Side-chain preferences of a nanobody modelled against a DNA transformation protein

The target, a gammaproteobacterial DNA transformation protein or one domain of it: MLHSLNEVDFTERVLQLIPGADRVQLRRMFGGVGLFEHNAMFAIAVNDQLYLKADATTRTEFERRGLERFHYDTNDQSLTLDFYHAPAEVFRHNRDMALWVNRARAAAFRGKTNAANH

The starting nanobody: QVQLQESGGGLEQPGGSLRLSCATSGVDISRYSMGWYRQAPGKQRELVATFSRTGPAKYADFVEGRFTISRDNAKNTVYLQMNGLRPEDTAVYYCHAFRVEEELFKLLSYWGQGTQVTVSS

Predicted structure:
């Protein structure tokens, strides 16, 4: 996928607000940018929206707020991932960005650990 | 080579003011996201204020309107005007230059060495 200045600019804005952004690796995927730490994807930045990794431990926090699950469709495939739209307060309050991103990091790490055990 | 050099720290009384400067070389600050971060003893480094390349300045909640980030592109220098200083503002303040490089899709992240701000209790 070709990256526009808008896609790169949004990703930079997200990274400026995340604690420990120097440790994040970026990969093009799902029509946007996947944000990885220790080879586990914890976030997706696409179409000026941020989606955060969830799992069985954390999914309810997203669902109770009515936050939509990430859905990726192409002409050839449809994929639903365990990522949810970030709540809007993450862009208003750096404490909220830290809380929700660290929650997503923990979910991504648990998924990596479970996959390695199986 | 990229170099970021902070200056302007020091000792102040509560309610006082300081202006921090970050002189840069090896980067064009108009093409980087620039920011100020701080780290108090025993705490993690935290965001104070940033410019994005394309958006308005952003401030941490604890700033409460007391600090202003600005830049002078001609001097390749970023500033942090700090007013209404409080003892909890005591920390080392770091300048940060940051960019996502499009062709290699890599993070370019550069830090200064820091300048100490101390606000007496």
């Amino acid at each position: 996928m070709l990256h526009s200045l808008n896609e790169v600019d949004f990703t930079e804005r997200v990274l400026q607000l995340i604690p420990g952004a120097d440790r994040v690796q970026l990969r093009r995927m799902f029509g946007g940018v996947g944000l990885f730490e220790h080879n586990a994807m914890f976030a997706i930045a696409v179409n000026d929206q941020l989606y955060l990794k969830a799992d069985a431990t954390t999914r309810t926090e997203f669902e109770r707020r009515g936050l939509e699950r990430f859905h990726y469709d192409t002409n050839d495939q449809s994929l639903t991932l365990d990522f949810y739209h970030a709540p809007a307060e993450v862009f208003r309050h750096n404490r909220d960005m830290a809380l929700w991103v660290n929650r997503a990091r923990a979910a991504a790490f648990r998924g990596k650990t479970n996959a390695a055990n199986h | 080579q990229v170099q970021l050099q902070e200056s302007g720290g020091g000792l102040e009384q509560p309610g006082g003011s300081l202006r921090l400067s970050c002189a840069t070389s090896g980067v064009d600050i108009s093409r980087y996201s620039m920011g100020w971060y701080r780290q108090a003893p025993g705490k993690q480094r935290e965001l104070v204020a940033t410019f994005s390349r394309t958006g308005p300045a952003k401030y941490a909640d604890f700033v409460e309107g007391r600090f202003t980030i600005s830049r002078d592109n001609a001097k390749n220098t970023v500033y942090l005007q700090m007013n209404g200083l409080r003892p909890e503002d005591t920390a080392v303040y770091y300048c940060h230059a940051f960019r996502v490089e499009e062709e290699l899709f890599k993070l370019l992240s550069y830090w200064g060495q820091g300048t100490q701000v101390t606000v007496s209790s």

The site centres on a target helix carrying Val8, Asp9, Glu12, Leu15, Gln16 and Leu17. Around it lie Ala21, Asp22 and Val24, the strand residues Leu26, Arg28 and Val33, and the stretch from Phe91 to Arg95. Numbering is sequential along each chain and follows no antibody scheme. All structures and effects reported here are computed, and none is measured.

In the starting binder, Ser33 of CDR1 hydrogen-bonds to the target's Glu12, while Arg53 of CDR2 forms salt bridges with Asp9 and Glu12. CDR3 lays mostly nonpolar side chains across the helix and strands, and framework residues reach Gln16, Asp22, His93 and Asn94. Each mutant is made from the best design so far and compared with it.

With proline in place of Glu102 in CDR3, the binder is predicted to bind about as strongly, and the mutation is not kept. The glutamate rests against the target's Val8, whereas proline only grazes Val8 and Leu5. That packing appears to contribute little.

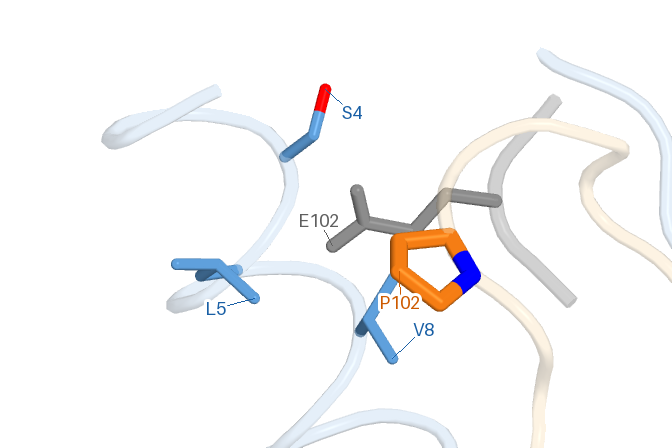
Proline in place of Glu102 near the target's Ser4, Leu5 and Val8, with the old side chain gray, the new one orange and target residues blue. Here and below, any dashes link polar atoms that lie close in one sampled model; the discussion ignores those that don't recur across predictions.

Threonine in place of Val100, also in CDR3, seems to hurt predicted binding and is set aside. Valine packs against the target's Val8, Glu12 and Leu26, and its backbone hydrogen-bonds to Glu12. The mutant cannot be placed reliably on the target. Since threonine has nearly the shape of valine, the likely cost is a hydroxyl in largely nonpolar surroundings.

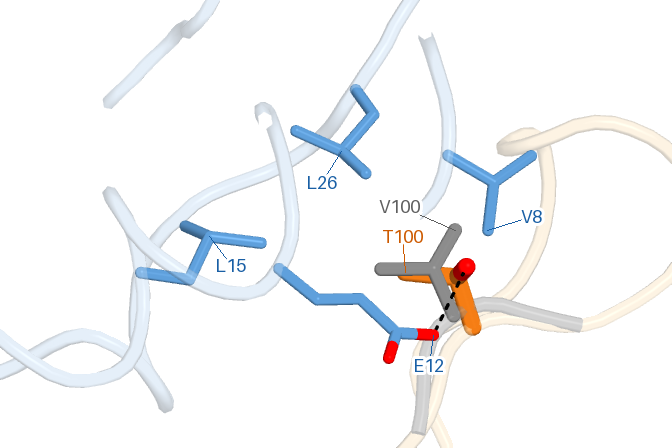
Threonine in place of Val100, with the target's Val8, Glu12, Leu15 and Leu26.

The mutant with methionine in place of Phe105 in CDR3 is expected to gain affinity and becomes the best design so far. Methionine gives up the ring's contact with the target's His3 but still covers Leu26, Arg28 and Val33. The binder's Glu102 gains a salt bridge to Arg28, while its Leu107 leaves Val24 and Leu26. A flexible nonpolar chain may fit the strand surface better than a rigid ring.

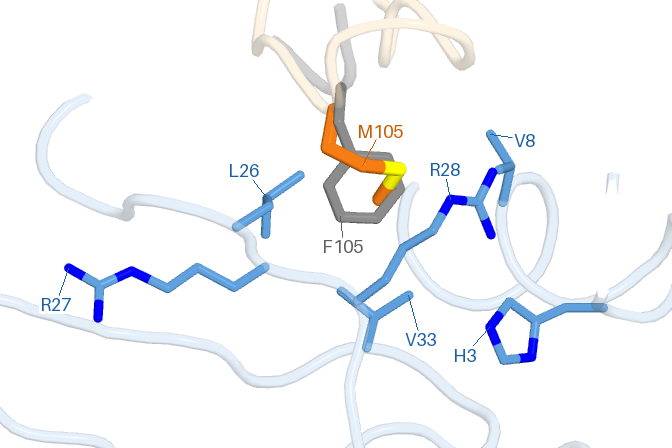
Methionine in place of Phe105, with the target's His3, Val8, Leu26, Arg27, Arg28 and Val33.

If isoleucine is then put in place of Leu107 in CDR3, predicted binding strengthens again, and the mutation is carried forward. Leucine at this stage lies against the target's Asp22, whereas isoleucine reaches Leu15, Val24 and Leu26. These hydrophobic partners plausibly suit an aliphatic side chain better in this background, even though the binder's Asp61 loses its backbone hydrogen bond to Asn94.

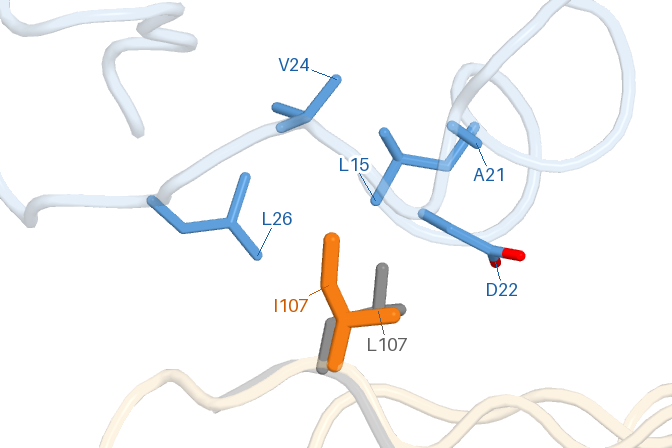
Isoleucine in place of Leu107, with the target's Leu15, Ala21, Asp22, Val24 and Leu26.

Threonine in place of Ser33 in CDR1, together with lysine in place of Phe98 in CDR3, seems to hurt predicted binding badly, and both are discarded. Serine bonds to the target's Glu12 and touches Gln16, while phenylalanine covers Glu12, Leu15 and Gln16. The mutant has no dependable modelled position. A charge beside Leu15 could be costly, as could a branch at position 33, but the effects cannot be separated.

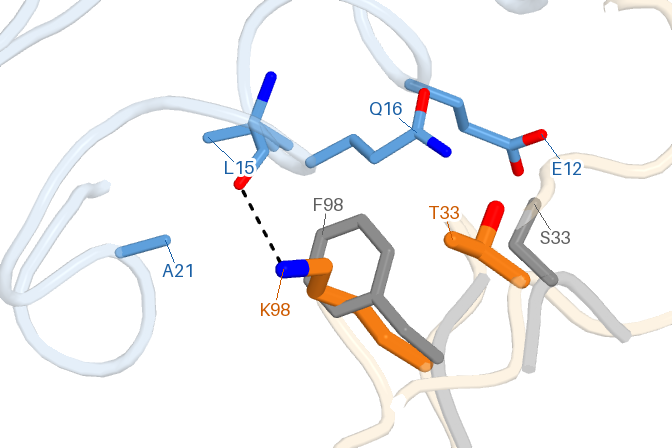
Threonine in place of Ser33 and lysine in place of Phe98, with the target's Glu12, Leu15, Gln16 and Ala21.

The mutant with serine in place of Arg99 in CDR3 is computed to lose affinity and is dropped. Arginine only brushes the target's Glu12, and serine hydrogen-bonds to it, but the binder loses the contacts of Tyr37 with Gln16, Thr54 with Asp9 and Asp61 with His93. Arginine may help position the loop, or offer a useful charge near the acidic helix.

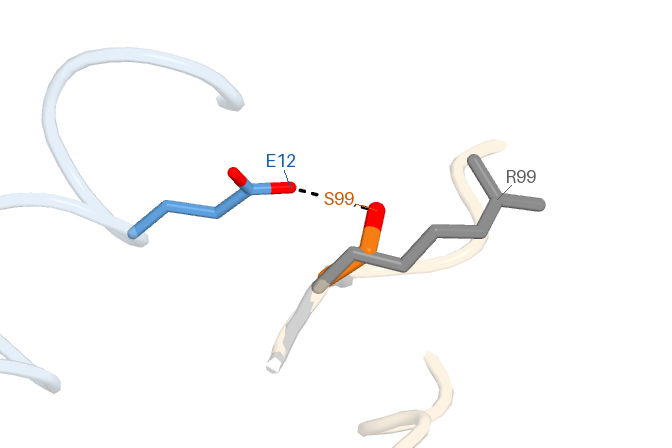
Serine in place of Arg99, with the target's Glu12.

With leucine in place of Val100, the binder is predicted to bind far less strongly, so valine stays. Leucine retains the packing on the target's Val8, Glu12 and Leu26 and the backbone bond to Glu12, and it adds Thr11. The contacts therefore do not explain the loss. Possibly the position needs a side chain that branches at the beta carbon as well as being nonpolar.

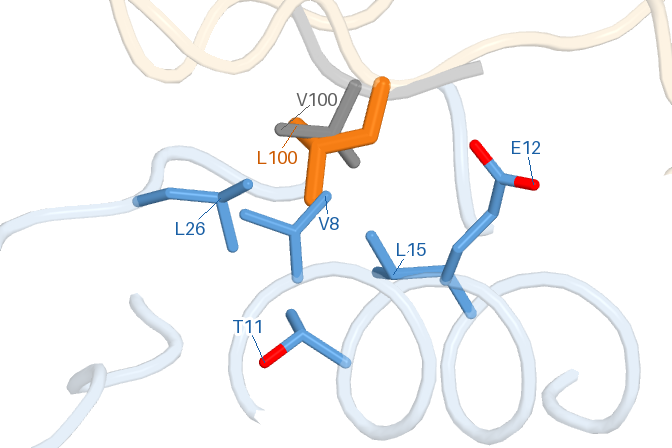
Leucine in place of Val100, with the target's Val8, Thr11, Glu12, Leu15 and Leu26.

Histidine in place of Phe51 in CDR2 seems to do nothing to predicted binding and is not adopted. Either ring makes only glancing contact with the target's Gln16. New hydrogen bonds from the binder's Met34 and Ser52 to Gln16, and from Asp61 to Asn94, bring no evident benefit.

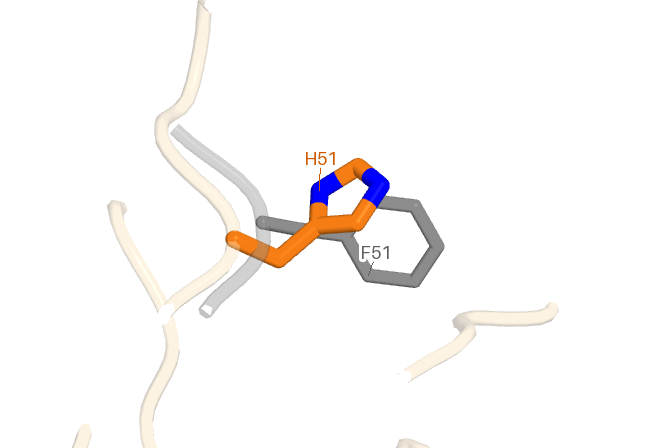
Histidine in place of Phe51, with no target residue close enough to be drawn.

The mutant with glutamine in place of Ser33 and alanine in place of Val100 is expected to lose much of its affinity and is rejected. The original residues both engage the target's Glu12, and without them no reliable arrangement emerges. Alanine may leave a gap against Val8 and Leu26, and glutamine may be too long for its site, but neither is tested alone.

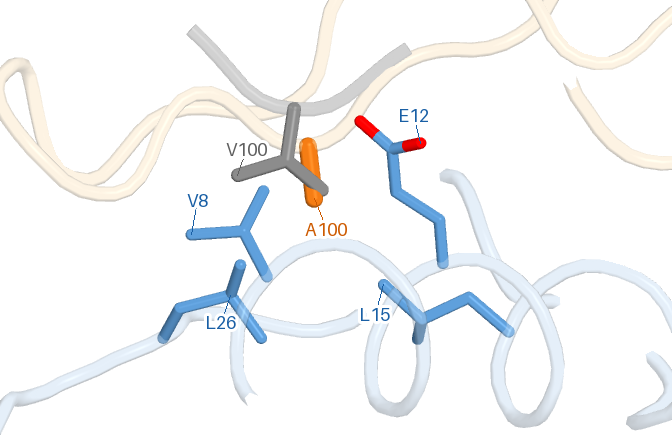
Alanine in place of Val100, with the target's Val8, Glu12, Leu15 and Leu26.

If histidine is put in place of both Tyr59 in CDR2 and Phe98, modelled binding stays about as strong, and neither mutation is retained. Position 59 has no persistent contact before or after. His98 covers the target's Glu12, Leu15 and Gln16 as phenylalanine does, suggesting that a compact ring of some polarity is tolerated here.

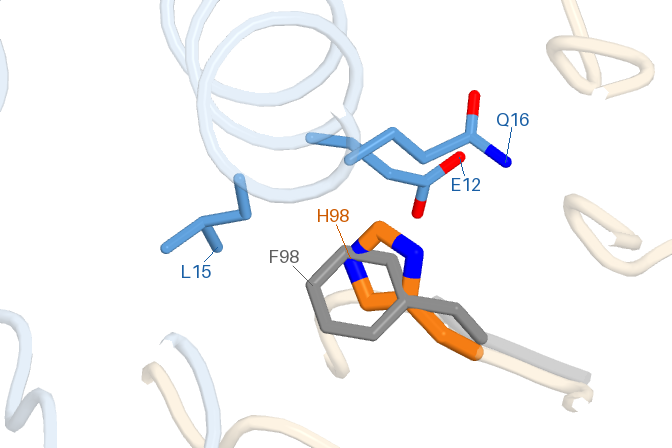
Histidine in place of Phe98, with the target's Glu12, Leu15 and Gln16.

Asparagine in place of Ser33, with methionine in place of Ser109 in CDR3, seems to help predicted binding, and both join the best design so far. Asparagine preserves the hydrogen bond to the target's Glu12 and the packing on Gln16. Methionine trades serine's hydrogen bond to Asp22 for packing on Ala21 and Asp22. Elsewhere, the binder's Glu102 gains a backbone bond to Arg28, while Tyr37 and Trp111 lose their bonds to Gln16 and Asp22 respectively. Added surface burial may outweigh these losses, though the credit belongs to the pair.

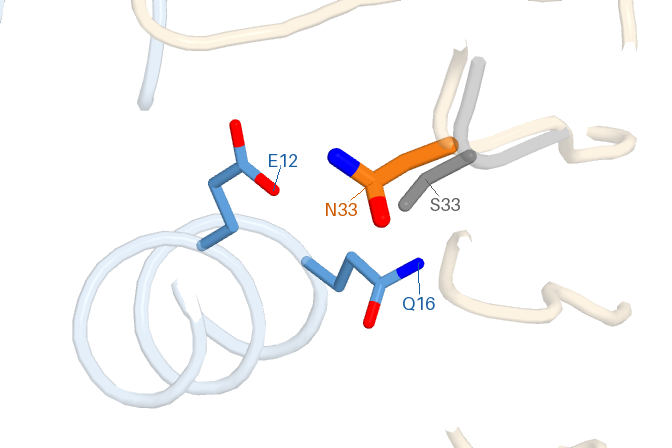
Asparagine in place of Ser33, with the target's Glu12 and Gln16.

The mutant with leucine in place of Phe98 and isoleucine in place of Val100 is predicted to gain affinity, and both mutations are kept. Leu98 stays on the target's Glu12 and Leu15 but leaves Gln16, which now hydrogen-bonds with the binder's Met34 and Tyr37. Ile100 keeps valine's contacts and extends to Thr11 and Leu15, while Glu102 loses its backbone bond to Arg28. Isoleucine fits the proposed need for a nonpolar, beta-branched residue, although its share of the gain is unknown.

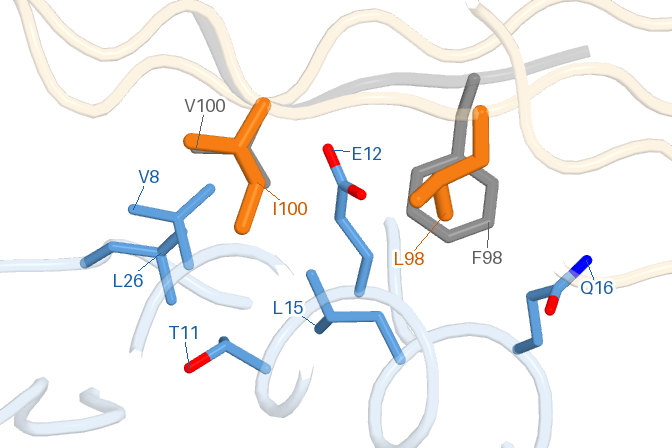
Leucine in place of Phe98 and isoleucine in place of Val100, with the target's Val8, Thr11, Glu12, Leu15, Gln16 and Leu26.

With phenylalanine in place of Thr54 in CDR2 and proline in place of Glu102, the binder is expected to bind about as strongly, and the pair is left out. Phenylalanine rests on the target's Asp9 as threonine does. Proline exchanges the packing on Val8 and the salt bridge to Arg28 for a backbone hydrogen bond to Arg28, so the salt bridge looks dispensable.

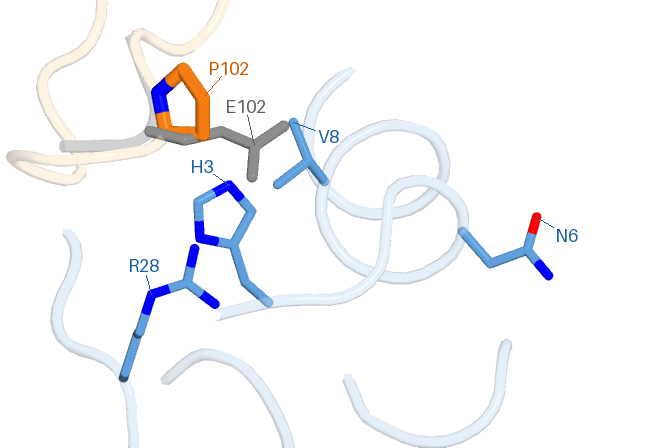
Proline in place of Glu102, with the target's His3, Asn6, Val8 and Arg28.

Glutamate in place of Leu104 in CDR3 seems to leave predicted binding unchanged and is not taken up. Neither side chain has a lasting contact with the target, which probably explains why a charge is tolerated. The binder's Thr54 slips off Asp9 without apparent cost.

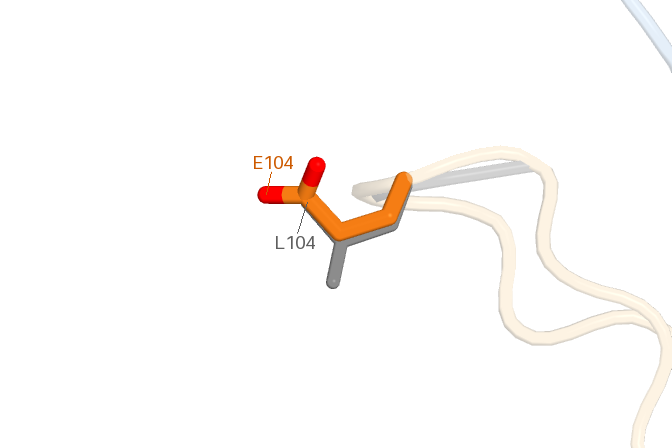
Glutamate in place of Leu104, with no target residue close enough to be drawn.

The mutant with proline in place of both Ile29 in CDR1 and Glu102 is computed to keep about the same affinity, and the best design so far stands. Position 29 remains out of steady contact, and Pro102 again bonds to the target's Arg28 through the backbone. The binder's Thr54 leaves Asp9, and its Lys58 leaves Leu17 and approaches the like-charged Arg13, with no net penalty.

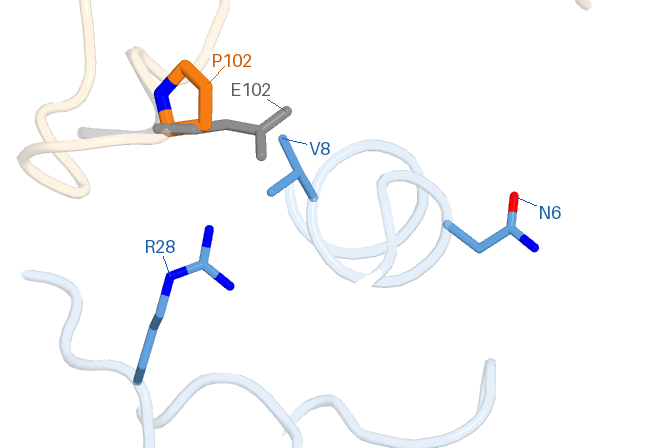
Proline in place of Glu102, with the target's Asn6, Val8 and Arg28.

If leucine is restored in place of Ile107, predicted binding is about as strong, and isoleucine stays. Leucine holds the target's Leu15 but misses Val24 and Leu26, and the binder's Leu47 gains a backbone bond to Asn94. The earlier advantage of isoleucine thus appears to depend on context, perhaps because Ile100 and Met109 now supply more packing nearby.

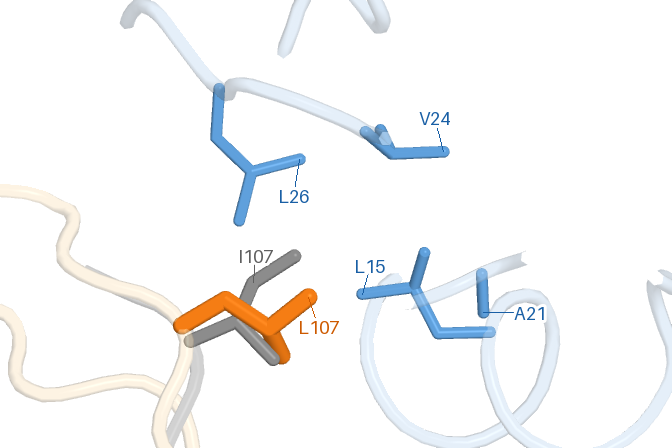
Leucine in place of Ile107, with the target's Leu15, Ala21, Val24 and Leu26.

Tyrosine in place of Leu98 seems to hurt predicted binding severely and is discarded. Tyrosine keeps the packing on the target's Glu12 and Leu15, extends it to Gln16 and hydrogen-bonds to the backbone of Glu12 and Gln16. The binder's Thr50 also bonds to Gln16, and Asp61 pairs with Arg95, yet Asn33, Met34 and Tyr37 all lose Gln16. As phenylalanine and histidine are accommodated in earlier designs, the added hydroxyl or crowding beside Ile100 may be responsible.

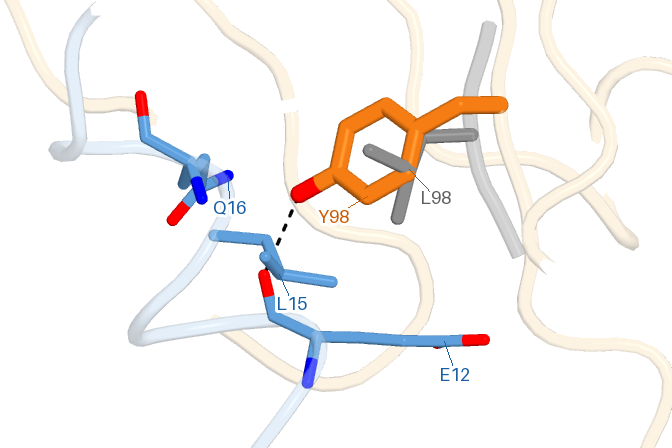
Tyrosine in place of Leu98, with the target's Glu12, Leu15 and Gln16.

The best design overall carries Asn33, Leu98, Ile100, Met105, Ile107 and Met109. Its interface is modelled with confidence, and it is predicted to bind far more strongly than the starting nanobody.

Its sequence: QVQLQESGGGLEQPGGSLRLSCATSGVDISRYNMGWYRQAPGKQRELVATFSRTGPAKYADFVEGRFTISRDNAKNTVYLQMNGLRPEDTAVYYCHALRIEEELMKILMYWGQGTQVTVSS

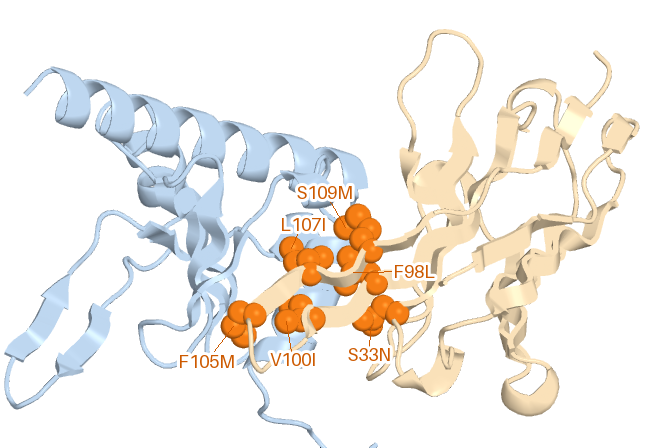
The whole final complex, with the target pale blue, the binder pale orange and the side chains that differ from the start as orange spheres.

The predictions favor a binder whose CDR3 covers the target's Val8, Leu15, Val24, Leu26 and Val33 with well-fitted nonpolar side chains. Position 100 appears the most exacting and prefers a nonpolar, beta-branched residue, valine or isoleucine. Methionine is favored at 105, and an aliphatic residue suits 107, with isoleucine at least as good as leucine. Leucine at 98 and methionine at 109 also serve well, though each is supported only as part of a pair.

Around this core, the favored designs meet the target's Glu12 with a small hydrogen-bonding residue at 33, pair Arg53 with Asp9 and Glu12, and retain Arg99. Positions 29, 51, 54, 59, 102 and 104 tolerate the mutations tried. The predictions argue against threonine or leucine at 100, tyrosine at 98 and serine at 99, and against pairing Thr33 with Lys98 or Gln33 with Ala100. On this target, they reward side-chain fit more consistently than additional hydrogen bonds.